Designing a minibinder against Mucin-2

An exposed tyrosine stands near one end of the target helix that forms this binding site. Beyond it runs a stretch rich in glycine and alanine, leading to a pair of histidines, with a tryptophan from a loop alongside. The target is a Bacillota protein annotated as Mucin-2 (MUC-2), possibly a single domain of it, and the binder is a 92-residue minibinder. Nothing here was made or tested; structures and binding effects alike are computed.

Target sequence: MLPIHLILSGPQEAPYPNGGDEAYWMGQVAGALAAHLHAGGLSLAWGLPQGADGFTLALSSQASPPQREGRQKGPALLWRPGDALGRRAAEAIAFQLAQVYPQPELITLEEAPLESLPGPGVAVYLLYRDNPQDEAWLARSAGAAGKALAQGLGSLDG

Starting binder: MFEFEPELPLPSFIKKDATEEEIKEKVLEVLKEYYSKNKGISDVKIYDAHILKKSRKPGAKKKGPLVFVIIKGKKDGIEVEDAAHVYLEIIN

The binder lays its strands across that helix. Binder F4, L66, F68 and A83 cover the small target residues G27, G31, A32 and A35, while binder E81 and H85 hydrogen-bond to target H38 and Q28, respectively. The tyrosine, target Y24, is met by binder E7, Y87 and the loop running from S55 to P58. Each variant is built on the current lead, initially this starting design, and compared with it.

Here is how the E3Y and L66A variant comes out: it is predicted to bind about as well as the start. In the binder's first strand, E3 has no stable partner, whereas Y3 lies against target G31 and A32. In the fourth strand, shortening L66 gives up its contact with target G27, and binder F68 trades target G27 and W46 for A34 and A35. Binder Y87 also gains a hydrogen bond to target Q28. Gains and losses may cancel, and neither substitution is kept.

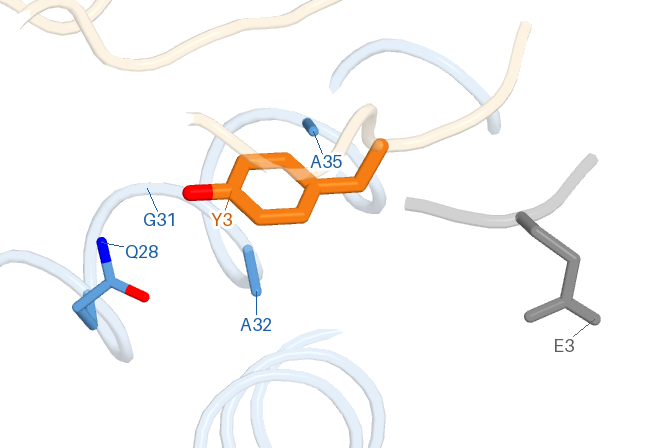
Binder E3Y near target Q28, G31, A32 and A35, with the old binder overlaid on the new pose, the old side chain gray, the new one orange and target residues blue. These views use one predicted model apiece and draw its polar contacts as dashes; the discussion ignores those that don't recur across predictions.

With Y87W, predicted engagement of the target strengthens. This position in the binder's fifth strand rests against target Y24 both before and after, so no new partner explains the gain. Plausibly the larger indole covers the tyrosine ring better. This variant becomes the current lead.

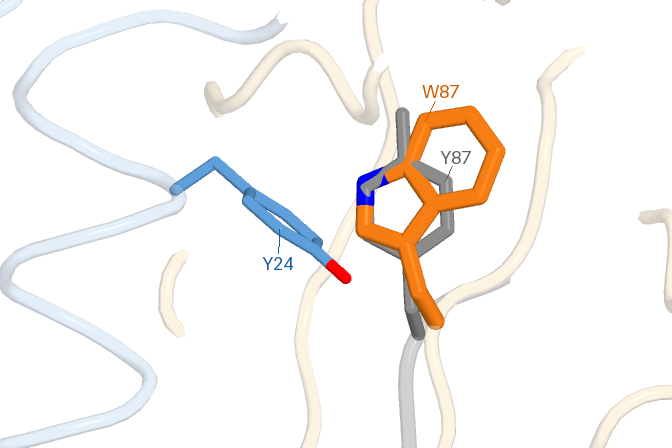
Binder Y87W beside target Y24.

The verdict on L52Y with H85N is improved binding in the model. Binder L52, in a loop, only grazes target L8, G27 and W46. Y52 settles against target G27, A30 and W46 and hydrogen-bonds to the backbone of G31. On the fifth strand, binder H85 loses its hydrogen bond and packing with target Q28, and N85 bonds to the backbone of target G27 instead. Glycines leave a helix backbone accessible, which may suit both new polar groups, though the credit cannot be divided. Both substitutions join W87 in the current lead.

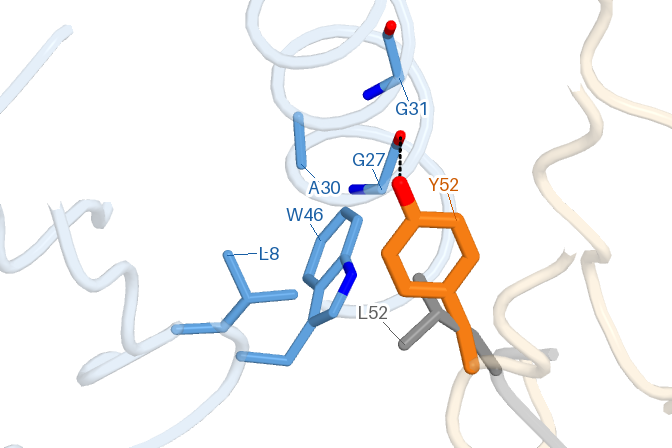
Binder L52Y among target L8, G27, A30, G31 and W46.

Should F2V be made, recognition of the target is expected to continue much as before. Near the binder's amino terminus, F2 touches target A35, H38 and A39. Valine keeps both alanines and loses the histidine, suggesting that a smaller hydrophobic group is enough here. The current lead keeps F2.

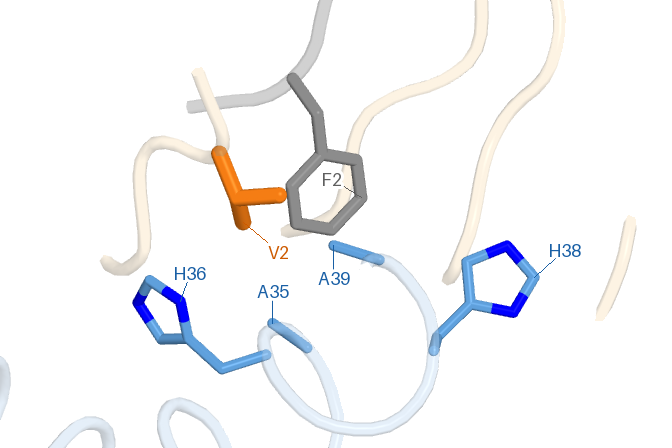
Binder F2V near target A35, H36, H38 and A39.

The Y52Q and R56K variant classifies as neutral for predicted affinity. Binder Q52 gives up the tyrosine's contacts to lie against target A23 and bond to its backbone, and binder N85 loses its bond to target G27. Binder K56 preserves the arginine's backbone hydrogen bonds to target D21 and adds some packing there. The new contacts may compensate; at least in this combination, Y52 is replaceable. Neither substitution is carried forward.

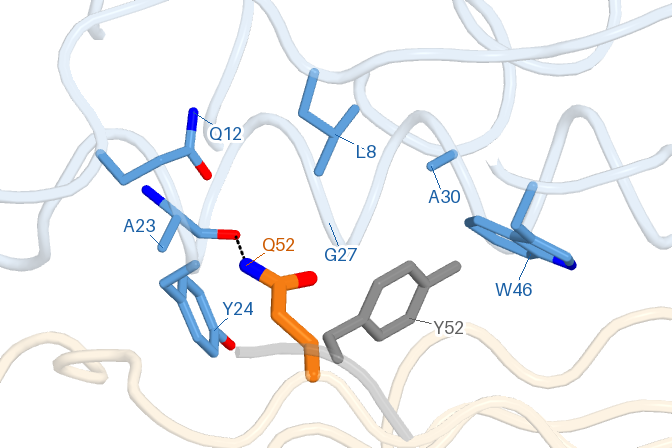
Binder Y52Q with target residues including A23, G27, A30 and W46.

The story with E7S and E81K is that the variant is predicted to bind far worse. Binder loop residue E7 only brushes target Y24 and Q28, and serine still brushes Q28. On the fifth strand, binder E81 loses its hydrogen bond to target H38, and lysine finds no lasting partner. That lost bond and charge reversal are the likelier cause, although the pair does not isolate them. Both are dropped.

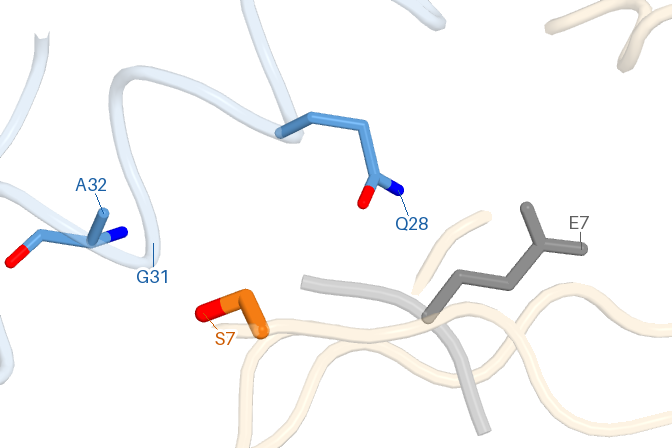
Binder E7S near target Q28, G31 and A32, with the old binder overlaid on the new pose.

Modelled engagement by the Y47D variant persists essentially unchanged. Y47, in the binder's third strand, scarcely reaches target H38, and aspartate makes no consistent contact. The position seems peripheral, which would explain why so different a side chain matters so little. The current lead stands.

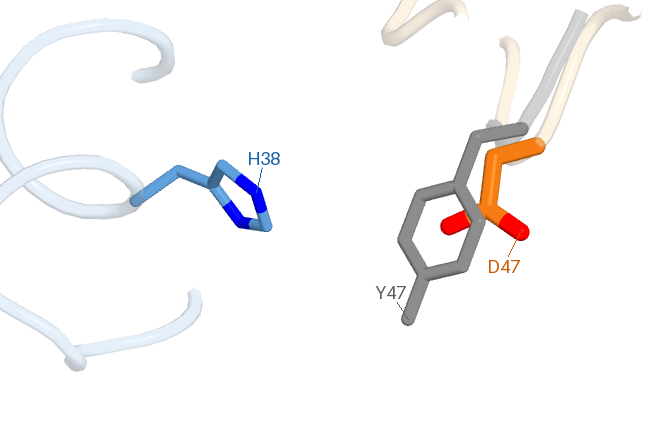
Binder Y47D near target H38.

For P6T, the computed binding verdict is steady. The backbone of binder loop residue P6 hydrogen-bonds to target Q28, whereas threonine leans against that glutamine without the bond. It looks like an even exchange, and proline stays.

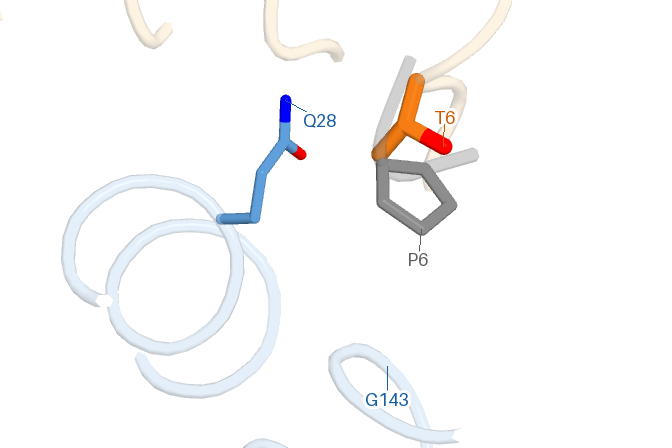
Binder P6T with target Q28 and G143.

Make F2W and K57I together, and predicted recognition deteriorates sharply. Binder W2 keeps target H38 and A39 but loses A35. In the binder's loop, I57 touches target Y24 as the lysine did, yet binder W87 loses its contact with that ring. A new salt bridge from binder E3 to target K147 does not rescue the variant. Either extra bulk at position 2 or a branched residue beside the tyrosine could be responsible, and neither is kept.

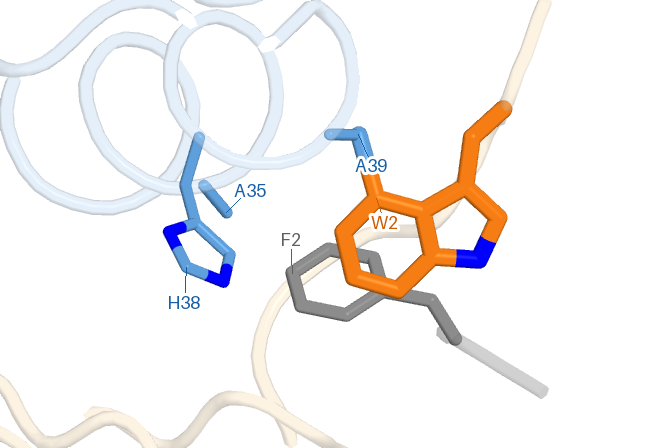
Binder F2W near target A35, H38 and A39, with the old binder overlaid on the new pose.

R56N classifies as strongly affinity-reducing in the prediction. This binder loop position retains its backbone hydrogen bonds to target D21 and even adds contact with G20 and D21. The pose shifts, however, and binder Y52 leaves target G27, A30 and G31 for Q12 and A23. The earlier variant containing K56 also lost those tyrosine contacts without penalty, so their loss is an incomplete explanation. I would infer that a long, positive side chain near the acidic target D21 helps seat the binder. R56 stays.

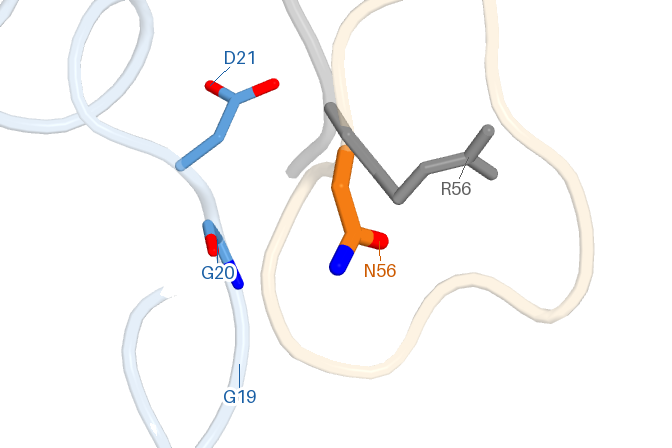
Binder R56N beside target G19, G20 and D21.

Here is what happens with F4T and H50I: modelled binding is far worse. In the binder's first strand, F4 spreads over target G31, A32 and A35, while threonine holds none of them. In the third strand, I50 meets target W46 just as histidine did. Binder Y52 also loses target A30 and its bond to G31, and binder F68 loses target A34. Removing the ring from this shallow surface probably loosens its neighbours, though H50I may contribute. The current lead is unchanged.

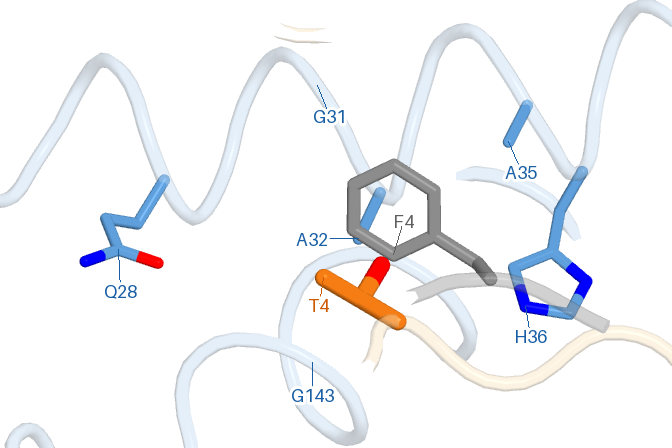
Binder F4T with target residues including G31, A32, A35 and H36.

Predicted engagement by the F4Q and F68K variant falls away steeply. In the current lead, binder F4 covers target G31, A32 and A35, and binder F68 covers target G31, A34, A35 and W46. The variant cannot be placed reliably on the target, so there are no new contacts to interpret. Polar, flexible side chains are presumably poor replacements for two rings on a largely nonpolar patch. Both phenylalanines stay.

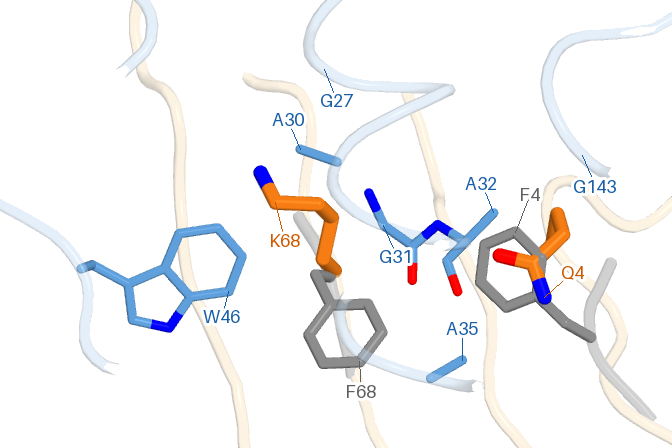
Binder F4Q and F68K overlaid on the earlier design's pose, with target residues including G31, A32, A35 and W46.

The verdict on L66F with A83K is much weaker predicted binding. Binder L66 touches target G27, and phenylalanine extends that to Y24 and Q28. Binder K83, on the fifth strand, meets target A35 as alanine did. Meanwhile binder F4 loses target G31, binder N85 its bond to target G27, and binder W87 its contact with target Y24. One or both larger side chains may prop the sheet away from the helix, so that a local gain costs contacts elsewhere. Neither is kept.

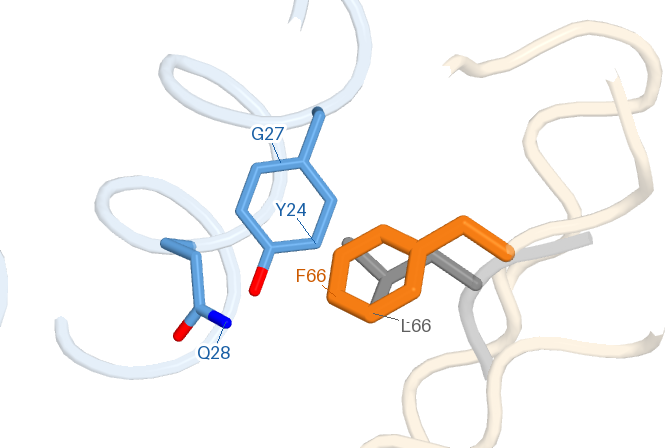
Binder L66F near target Y24, G27 and Q28.

Should E81L and A83V be made, recognition is expected to deteriorate badly. Binder L81 cannot reproduce the glutamate's hydrogen bond to target H38 and has no stable contact. Binder V83 still touches target A35, but binder F68 no longer does. The missing bond, crowding by valine, or both could account for the result, and the variant is set aside.

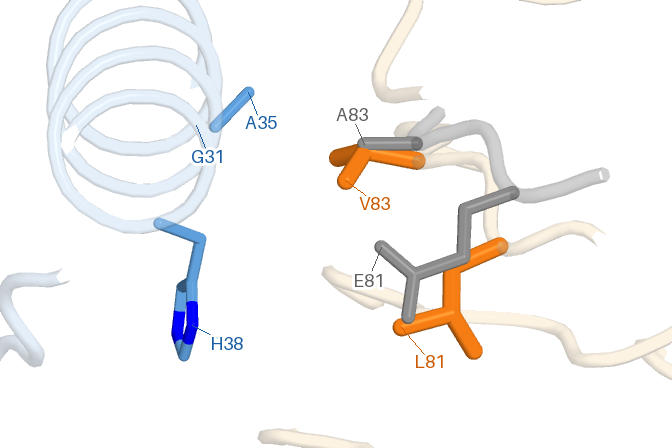
Binder A83V and E81L with target G31, A35 and H38.

E81L paired with N85T falls in the strongly affinity-reducing class, as computed. This time binder L81 rests against target H38, though without a hydrogen bond. Binder T85 keeps the asparagine's bond to the backbone of target G27 and adds packing with G27 and Q28, while binder E5 and L66 gain contacts with target Y24. Every variant that removes E81 fares much worse, which points to its bond with the histidine, although each carries a second substitution. The current lead holds.

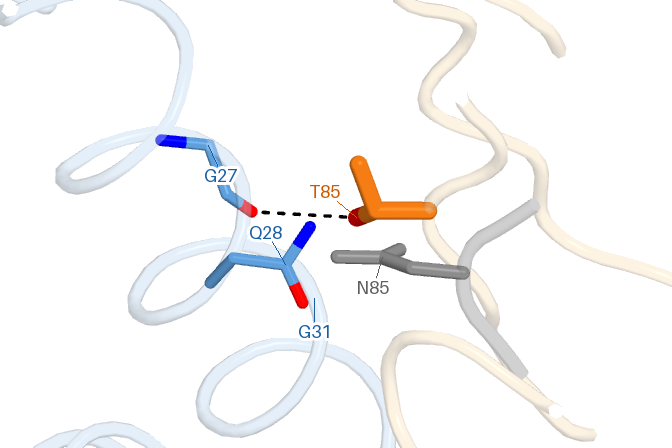
Binder N85T near target G27, Q28 and G31.

As for E7M with K57L, the variant is predicted to bind worse. Binder M7 skims target Y24 and Q28 as glutamate did, and binder L57 lies against Y24 as lysine did, so the contacts do not explain the decline. Two charged loop residues become hydrophobic, which may be unfavorable at the interface rim. Neither substitution is kept.

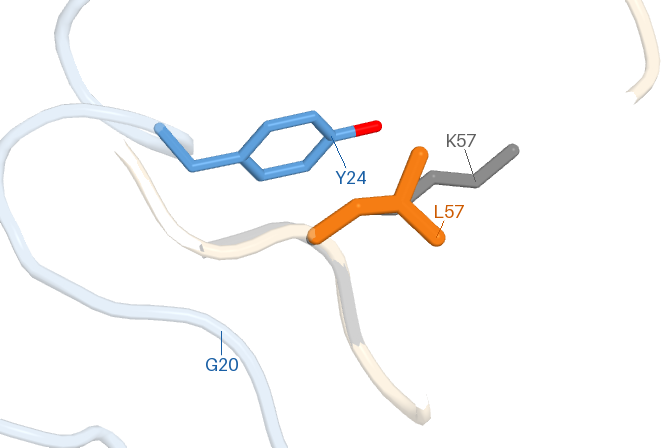
Binder K57L beside target G20 and Y24.

With E7D, computed engagement stays about where it was. The shorter binder side chain keeps its charge and a glancing contact with target Y24, losing only a faint one with Q28. That fits a marginal position, and E7 is retained.

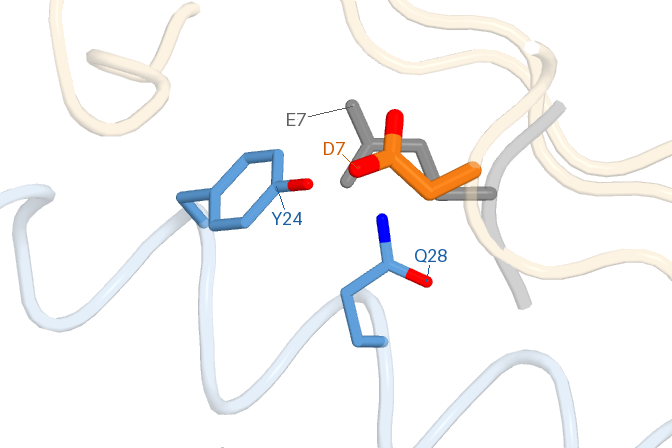
Binder E7D near target Y24 and Q28.

The best design overall carries L52Y, H85N and Y87W. It is predicted to bind far better than the start, and its interface is modelled with confidence.

Final binder: MFEFEPELPLPSFIKKDATEEEIKEKVLEVLKEYYSKNKGISDVKIYDAHIYKKSRKPGAKKKGPLVFVIIKGKKDGIEVEDAANVWLEIIN

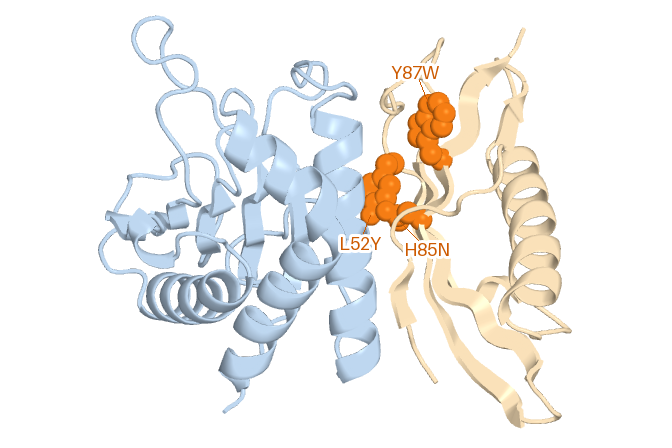
The final complex, with the target pale blue, the binder pale orange and the side chains that differ from the start shown as orange spheres.

The predictions favor a binder that covers the target's shallow G31 to A35 surface with aromatic rings, here binder F4 and F68, and sets a tryptophan at binder position 87 against target Y24. That tryptophan is the only gain traced to a single substitution. They also favor binder Y52 and N85 as a pair, with polar groups reaching the backbone of target G31 and G27, although glutamine at 52 is tolerated alongside R56K. Toward the ends of the site, they favor a long, positive residue at binder 56 near target D21 and, by inference from paired substitutions, glutamate at binder 81 for target H38.

There is some freedom in the binder at the rim, where F2V, P6T, E7D and Y47D hardly alter predicted binding. The predictions argue against asparagine at binder 56 and, on the less certain evidence of pairs, against polar replacements for F4 and F68, losing E81, enlarging A83 (with or without extra bulk at 66), and exchanging K57 for a branched hydrophobic residue.